Engineer: The site on this ATP-binding protein from Kineosporia mixes leucines with arginines and glutamates, so a binder has to cover greasy surface without stranding charged groups. How does a 65-residue minibinder manage that?

The target sequence is: MKDIPSRIPRHPHGLWTLADLAELAPVREQLGGLCRREPPVVLPPDSPVMAEPRRRVELVCTELVGNALRHGRPPVRVELASTATHWLITVQDAAPQEHPVLGSPVAEQIGGRGLAIVLALSSQAGWYVEGPSKTVWAEIPDLPPEELLRRLKLSSA

The starting binder is: GEFRREFEKVLAFAETPAAREAGRRKFERVLRENPGARERADRDKSFRADVLLDVLLDIFEVLSQ

Predicted complex (target, then binder):
Amino acid sequence: MKDIPSRIPRHPHGLWTLADLAELAPVREQLGGLCRREPPVVLPPDSPVMAEPRRRVELVCTELVGNALRHGRPPVRVELASTATHWLITVQDAAPQEHPVLGSPVAEQIGGRGLAIVLALSSQAGWYVEGPSKTVWAEIPDLPPEELLRRLKLSSA
Amino acid sequence: GEFRREFEKVLAFAETPAAREAGRRKFERVLRENPGARERADRDKSFRADVLLDVLLDIFEVLSQ
């Protein structure tokens, strides 16, 4: 169990509540449409580098929310937030006993491709329990492609 | 060269034949749409990274379904 690092204020972008998998695609599309660097002064909003966060955020959203809808208990609440350096997705459900393996990152829960994708695209991830709810979260770094591939050891210095 | 070696590492993420084909199809599309892309990807680290990230994300999108 690992709480979200809270050293920097985060800018909220949206909050969604889902009851079933049929709602995932429209929420993912809305959430992806909000993935813009703020402030855009550093890079143009639609530059190819900045457009890449959308696809990564959408993938992580799909895996975390799909997991909560399939294995947790509705209602499922999803929030998108950001800082200067990353996007944060939080996914809350009403199943505090249905959580990742104790003391382990999200990547070690129930296995499969979904956790591998979240790990590959996130700089940090974790989960915590608060009262009747469980929250799973992932930080998605807002970095240029060269640096992202370096983190995956796919590119040399 | 460097591009082929890194491309093969990205394809290692493709756990299914469908995901592997998606990665190869994206790469072939890049070559078709950008003459000289293979040579550029060998010498230009930034361009190579753009292409390889696109390939990786196509692979992940197939695996996510």
């Amino acid at each position: 169990m690992k709480d979200i690092p809270s050293r920097i204020p985060r800018h909220p972008h949206g909050l969604w509540t889902l009851a079933d998998l049929a709602e995932l695609a429209p929420v993912r599309e809305q959430l992806g449409g909000l993935c813009r660097r703020e402030p855009p002064v550093v890079l143009p909003p639609d530059s190819p580098v900045m457009a890449e966060p959308r696809r990564r955020v959408e993938l992580v959203c799909t895996e975390l929310v799909g997991n909560a809808l399939r294995h947790g208990r509705p209602p499922v609440r999803v929030e998108l937030a950001s800082t200067a350096t990353h996007w944060l997705i939080t996914v809350q459900d009403a199943a505090p006993q249905e959580h990742p393996v104790l003391g382990s990152p999200v990547a070690e829960q129930i296995g499969g491709r979904g956790l591998a994708i979240v790990l590959a695209l996130s700089s940090q991830a974790g989960w915590y329990v608060e009262g009747p709810s469980k929250t799973v979260w992932a930080e998605i770094p807002d970095l240029p492609p060269e640096e992202l591939l370096r983190r995956l050891k796919l590119s040399s210095a | 060269g460097e591009f082929r070696r890194e491309f093969e590492k990205v394809l290692a993420f493709a756990e299914t034949p469908a995901a592997r084909e998606a990665g190869r199809r994206k790469f072939e599309r890049v070559l078709r749409e950008n003459p000289g892309a293979r040579e550029r990807a060998d010498r230009d680290k930034s361009f190579r990274a753009d292409v390889l990230l696109d390939v990786l994300l196509d692979i992940f999108e197939v695996l996510s379904q």

Analyst: Every structure and binding outcome here is a computational estimate, and none has been measured. The binder starts out using mainly its first and fourth helices. The first lies against the target's tail around Leu154, while the fourth reaches target helices bearing Arg55, Leu59, Ile117 and Leu149.

Engineer: What does E6D+L57I+F60D do? The binder's Glu6 rests on target Leu154 and Ser155, Leu57 on Arg55 and Arg56, and Phe60 on Leu59, Ile117, Ala120 and Leu121.

Analyst: This mutant is expected to be a much weaker binder than the start, and has no reliable placement. Putting a carboxylate into a hydrophobic patch at 60 is the likeliest cause, though the three mutations can't be separated.

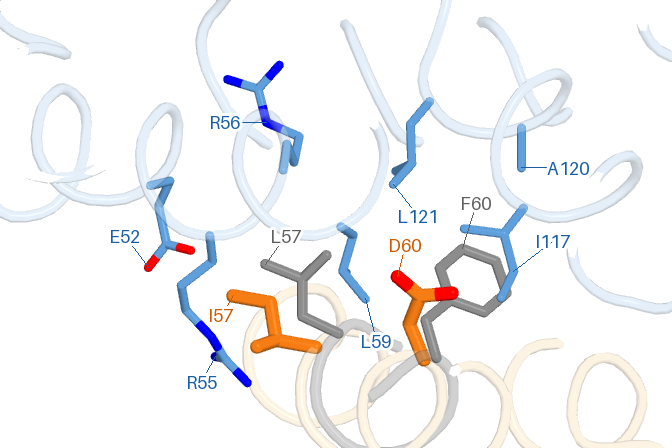
F60D and L57I overlaid on the earlier pose near target Arg55, Leu59 and Ile117, with old side chains gray, new ones orange and target residues blue. Here and below, any dashes link polar atoms that lie close in one sampled model; the description keeps to bonds found in a majority of the models.

Engineer: And E6L+K45E+D58F? Besides Glu6 on the tail, this replaces Lys45, which touches target Glu146 and hydrogen-bonds to Ala157's backbone, and Asp58, which pairs with target Arg55.

Analyst: It is expected to be a stronger binder and becomes the best design so far. Leu6 keeps the tail contacts, binder Val10 joins it on Leu154, and binder Leu53 reaches target Leu149. Glu45 and Phe58 only graze the target. Better nonpolar packing may outweigh the lost salt bridge.

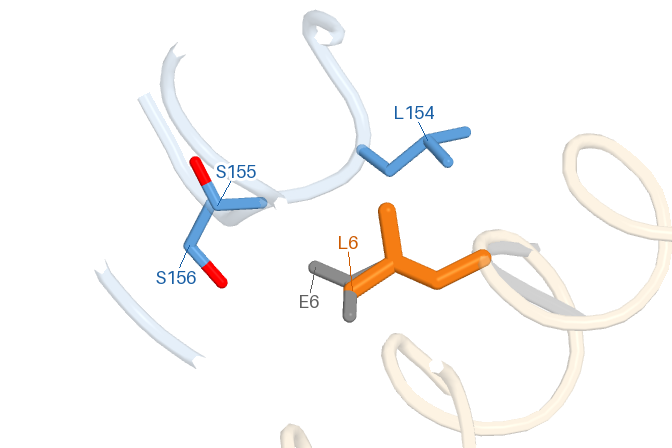
E6L beside target Leu154, Ser155 and Ser156.

Engineer: From there, what about L6D+E15K+D54S? Leu6 covers target Leu154 and Ser155, Glu15 leans on target Arg113, and Asp54 forms a salt bridge and a backbone hydrogen bond with target Arg55.

Analyst: A much weaker binder is expected, with no dependable pose. Both target arginines lose an acidic neighbour, and Lys15 may repel Arg113.

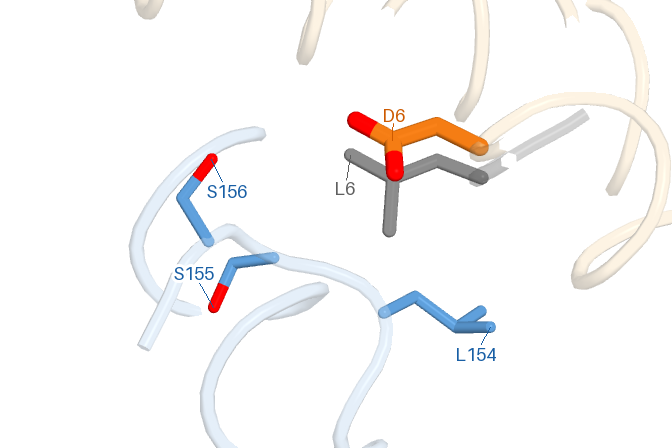
L6D superimposed on the earlier pose by target Leu154 and Ser155.

Engineer: Take A49G+L53M+L57I. Ala49 touches target Pro145 and Glu146; Leu53 touches Ala51, Pro145, Leu148 and Leu149; Leu57 lies on Arg55 and Arg56.

Analyst: The prediction is a far weaker binder that finds no convincing position. Glycine and beta-branched isoleucine both favor a helix less than the residues they replace, which might unsettle the fourth helix.

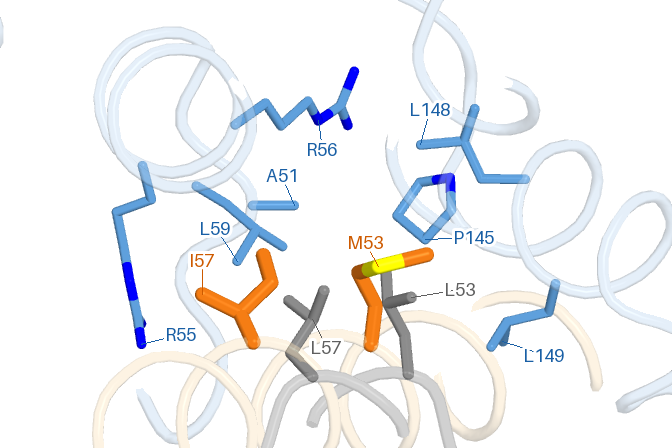
L53M and L57I among target Arg55, Arg56, Pro145 and Leu149.

Engineer: How does E15Q+F47I fare? Glu15 sits against target Arg113, while Phe47 makes no lasting target contact.

Analyst: It is expected to bind much more weakly, and its placement is uncertain. Gln15 gives up a charge beside the arginine, and Phe47 may support the binder's own fold, but the contacts don't settle it.

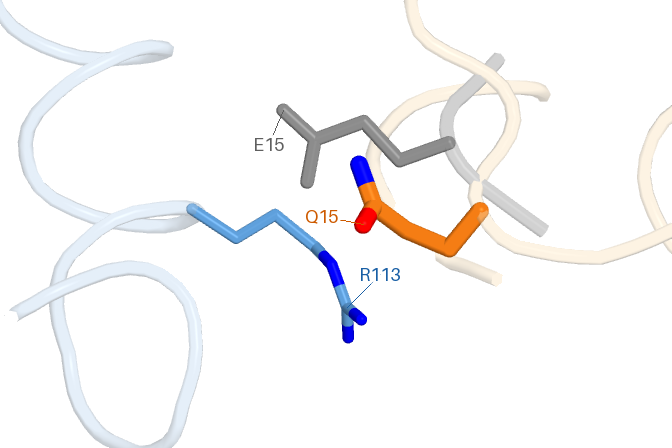
E15Q laid onto the earlier pose next to target Arg113.

Engineer: What of E2I+A12E+D50E? Glu2 hydrogen-bonds to target Ser156, Ala12 has no steady partner, and Asp50 brushes target Pro48, Val49 and Pro145.

Analyst: This one is expected to be a stronger binder, so all three mutations carry forward. Ile2 rests on Ser156 and Glu12 stays uninvolved. Glu50, perhaps through its extra reach, hydrogen-bonds to target Ser47 and lies on Pro145. The binder's Glu45 also gains a salt bridge to target Arg150, and Ala49 meets target Leu149.

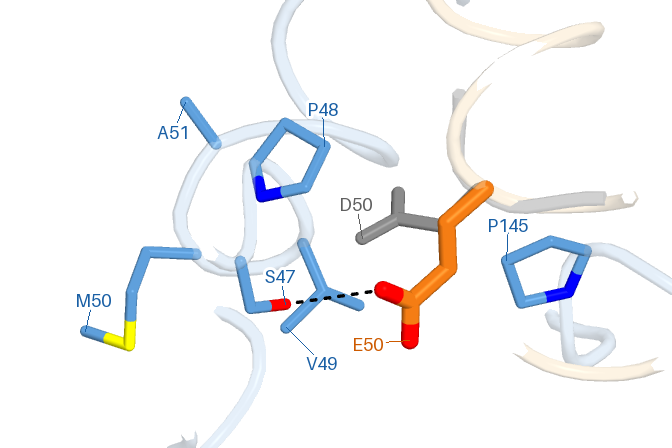
D50E with target Ser47, Pro48, Val49 and Pro145.

Engineer: Consider S46D+D54L. Ser46 skims target Glu146, and Asp54 pairs with target Arg55.

Analyst: Expect a much weaker binder than the best design so far, without a trustworthy pose. Leucine can't supply the salt bridge, and Asp46 would place acid beside acid. Either could be responsible.

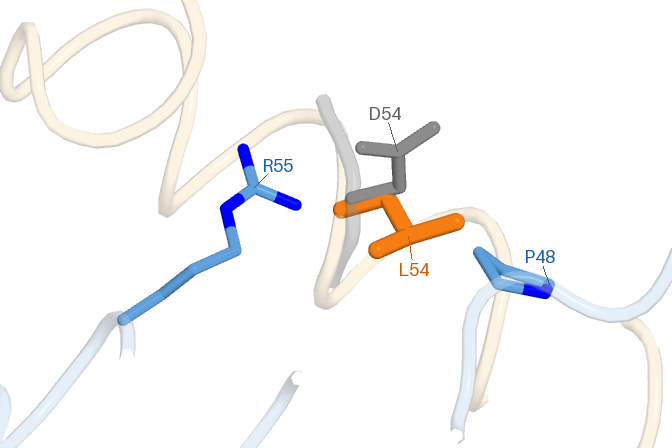
D54L overlaid on the earlier pose near target Pro48 and Arg55.

Engineer: And L6D+E15D+F58D? Leu6 lies on the target's tail, Glu15 now just grazes target Arg113 and Ala116, and Phe58 grazes target Arg55.

Analyst: The mutant is expected to be a weaker binder. It docks differently, with Asp6 pairing with target Lys153, Asp15 pairing with Arg113, and Asp58 holding no steady contact. The new salt bridges apparently don't make up for leaving the earlier arrangement.

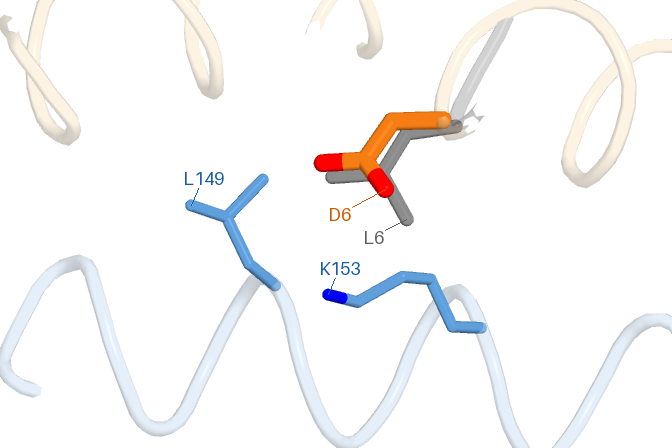
L6D near target Leu149 and Lys153, with the old binder laid onto the new pose.

Engineer: What happens with L6P+L53M+E61Q? Leu6 touches target Leu154 and Ser155, Leu53 touches Pro145 and Leu149, and Glu61 pairs with Arg55 while lying on Leu59.

Analyst: Predicted binding is much weaker. Met53 adds target Leu148 to its contacts, but Pro6 touches only Ser156 and Gln61 loses the salt bridge. The link from binder Glu45 to target Arg150 goes too. Proline probably distorts the first helix.

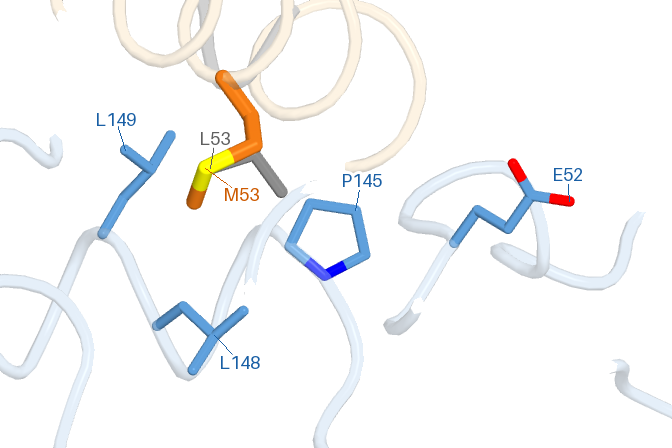
L53M beside target Pro145, Leu148 and Leu149.

Engineer: How about E15W+L53K+D54S? Glu15 is loosely against target Arg113, Leu53 covers target Pro145 and Leu149, and Asp54 pairs with target Arg55.

Analyst: It is expected to be a far weaker binder, and no credible complex emerges. Lys53 would bring charge onto a nonpolar surface just as two acids near arginines disappear.

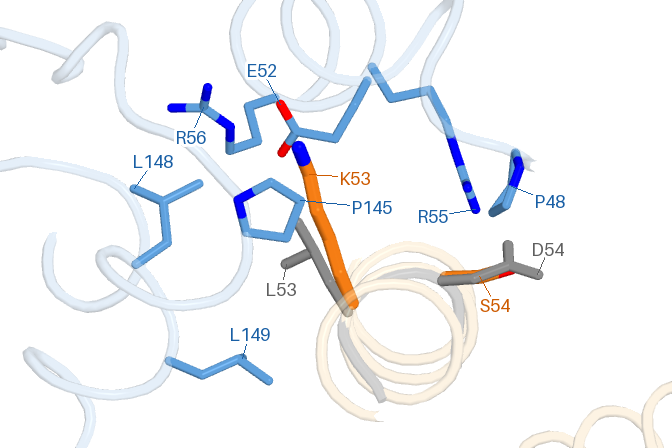
L53K and D54S placed on the earlier pose near target Arg55, Pro145 and Leu149.

Engineer: Take L6H+F60M+E61V. Leu6 lies on the tail, Phe60 fills the target's patch around Ile117, and Glu61 contacts target Arg55 and Leu59.

Analyst: A much weaker binder is predicted, with no well-defined pose. Methionine is hydrophobic but may not substitute for a broad ring, while Val61 can't pair with arginine and His6 makes the tail contact more polar.

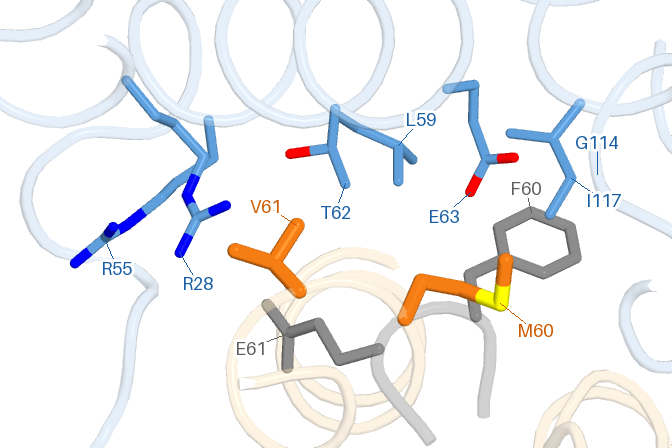
F60M and E61V with target Arg55, Leu59 and Ile117.

Engineer: What about F13M+T16Y+F58M? Phe13 rests on target Leu154, while Thr16 and Phe58 lightly touch target Arg113 and Arg55, respectively.

Analyst: This mutant is expected to bind far more weakly. Met13 only grazes Leu154, Tyr16 brushes target Gly111, and Met58 stays marginal. The binder's Glu45 and Ala49 also lose target Arg150 and Leu149. Phe13's ring may help hold the tail in place.

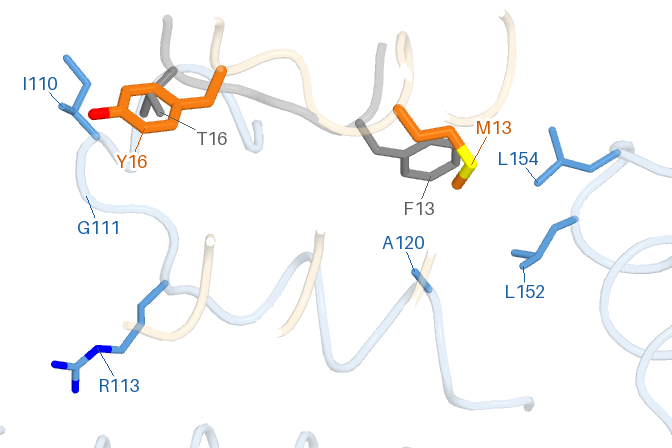
F13M and T16Y near target Gly111, Arg113 and Leu154.

Engineer: And F13Y+F60Y+E61R? Phe13 sits on target Leu154, Phe60 in the Ile117 patch, and Glu61 against target Arg55 and Leu59.

Analyst: The expectation is a much weaker binder, with no reliable placement. Arg61 would confront Arg55 with like charge, and each tyrosine adds a hydroxyl that may be costly to bury.

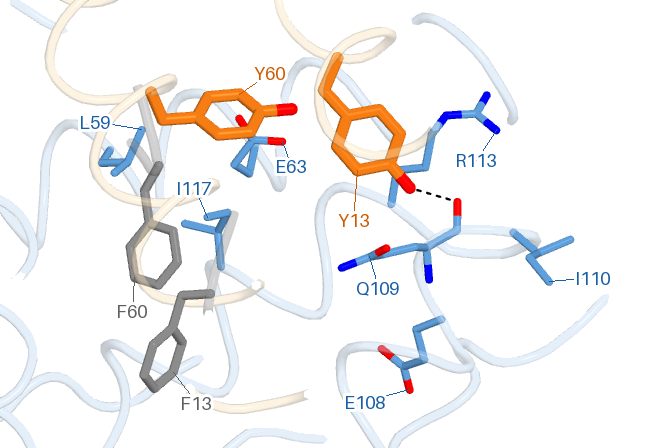
F60Y and F13Y with target Leu59, Arg113 and Ile117.

Engineer: What does D54T+L57Q+F60L give? Asp54 pairs with target Arg55, Leu57 lies along Arg55 and Arg56, and Phe60 spans Leu59, Ile117, Ala120 and Leu121.

Analyst: It is expected to be a much weaker binder. Thr54 merely brushes target Val49, Gln57 shifts to Leu59, and Leu60 keeps only Ile117. Binder Ser64 also loses its hydrogen bond to target Glu63. Leucine looks too small for this patch, though the lost salt bridge may matter as much.

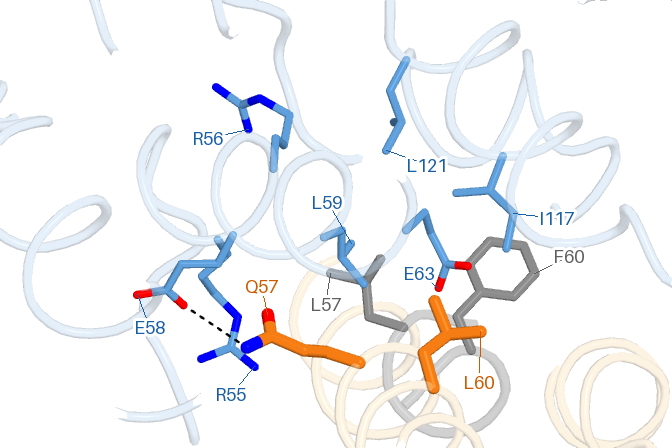
L57Q and F60L among target Arg55, Leu59, Ile117 and Leu121.

Engineer: Consider R38E+F58D. Arg38, in the binder's third helix, has no steady target contact, and Phe58 hardly reaches target Arg55.

Analyst: A stronger binder is expected, making this the best design so far. The restored Asp58 pairs with Arg55, and binder Glu45 settles against target Glu146. Glu38 has no steady partner, though it could contribute through overall charge. The result suggests that Phe58 was a passenger in the earlier gain.

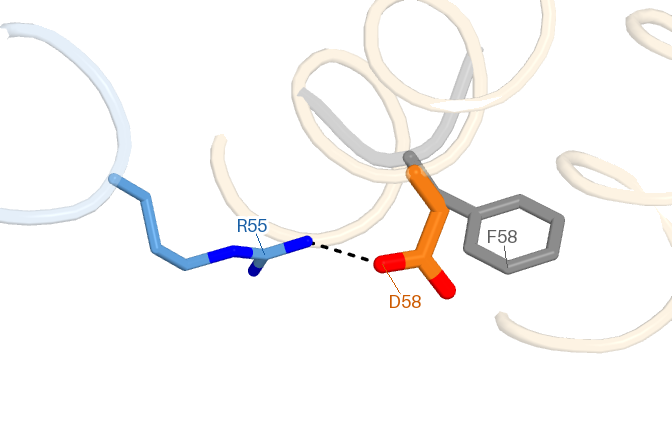
F58D next to target Arg55.

Engineer: From that design, how does L6E+E50H+D54S do? Leu6 touches target Leu154 and Ser155, Glu50 rests on Pro145, and Asp54 pairs with Arg55.

Analyst: It is expected to be a weaker binder. Glu6 keeps the tail contacts and adds hydrogen bonds to target Ser156, and His50 stays on Pro145. But Ser54 barely reaches Arg55, and binder Ala49 leaves target Leu149. Those losses seem to outweigh the new bonds.

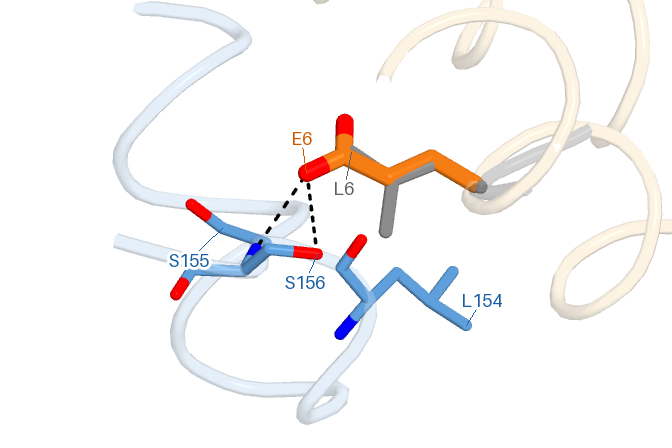
L6E beside target Leu154, Ser155 and Ser156, with the old binder laid onto the new pose.

Engineer: And L6M+E15Y+F60L? Leu6 lies on the tail, Glu15 now forms a salt bridge with target Arg113, and Phe60 occupies its hydrophobic patch.

Analyst: Binding is predicted to be far weaker, and the pose is unresolved. Losing both an ion pair and the ring at 60 is a plausible reason, although Met6 can't be cleared.

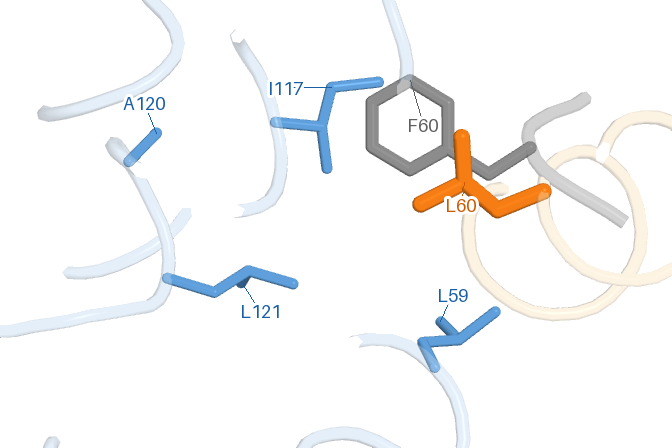
F60L with target Leu59, Ile117, Ala120 and Leu121.

Engineer: What about F13Y+S64D? Phe13 contacts target Leu154, and Ser64 hydrogen-bonds to target Glu63.

Analyst: This is expected to be a much weaker binder. Tyr13 only skims target Ala120, Leu152 and Leu154. Asp64 lies against target Leu59, Thr62 and Glu63, bringing two negative charges close together. Repulsion and looser tail packing probably both contribute.

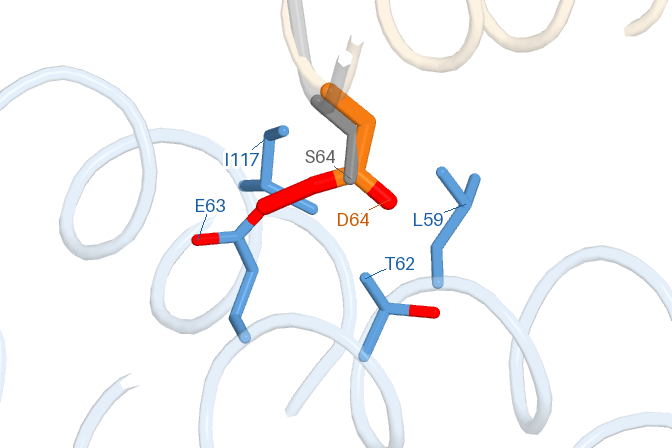
S64D beside target Leu59, Thr62 and Glu63.

Engineer: How does L6Q+L52E+D58E fare? Leu6 touches target Leu154 and Ser155, Leu52 touches target Leu149, and Asp58 pairs with target Arg55.

Analyst: A far weaker binder is expected. Glu58 keeps the salt bridge, but Gln6 has no lasting contact and Glu52 sets a charge against Leu149. The binder's Lys9 and Ala49 lose Leu154 and Leu149, respectively, so eroded packing on those target leucines is the likely cause.

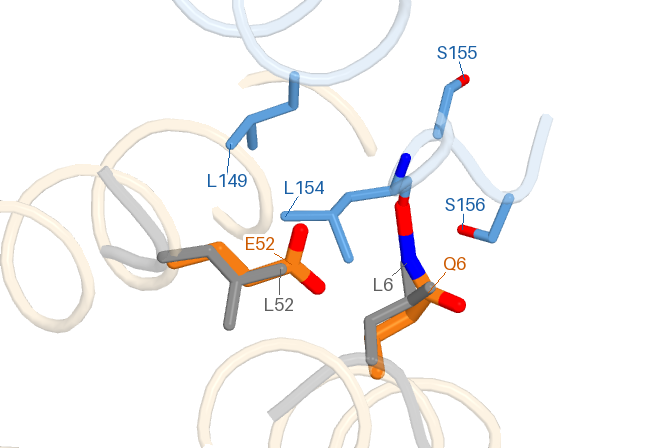
L6Q and L52E near target Leu149, Leu154 and Ser155.

Engineer: Which design comes out best overall?

Analyst: The one carrying E2I+E6L+A12E+R38E+K45E+D50E, with Asp58 as it began. It is expected to be a much stronger binder than the start, and its interface is confidently predicted.

Its sequence is: GIFRRLFEKVLEFAETPAAREAGRRKFERVLRENPGAEERADRDESFRAEVLLDVLLDIFEVLSQ

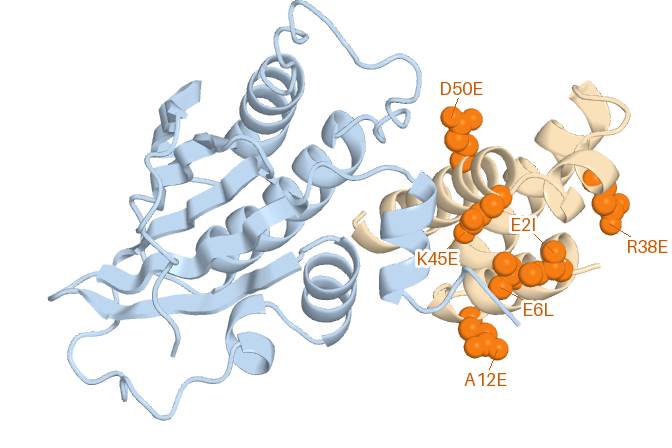
The whole final complex, with the target pale blue, the binder pale orange and side chains that differ from the start as orange spheres.

Engineer: So what does this target want from a binder?

Analyst: The predictions favor hydrophobic contacts flanked by well-placed acids, though mutations always came in groups, so individual roles are inferred. The binder's Phe60 covers target Leu59, Ile117, Ala120 and Leu121, with Leu57 alongside. Its Leu6, Val10, Phe13 and Lys9 gather around target Leu154, while Ala49, Leu52 and Leu53 cover target Pro145 and Leu149.

For charge, they favor binder Asp54, Asp58 and Glu61 around target Arg55, Glu15 by target Arg113, and Glu45 by target Arg150. The binder's neutral Ser46 and Ser64 suit hydrogen bonding to target Glu146 and Glu63.

They argue against acids at those two serines, positive charges facing the arginines, charges on the hydrophobic patches, and glycine or proline within the contact helices. Every mutant that replaces the binder's Phe13, Asp54, Phe60 or Glu61 is expected to be a weaker binder, so those are the positions to preserve first.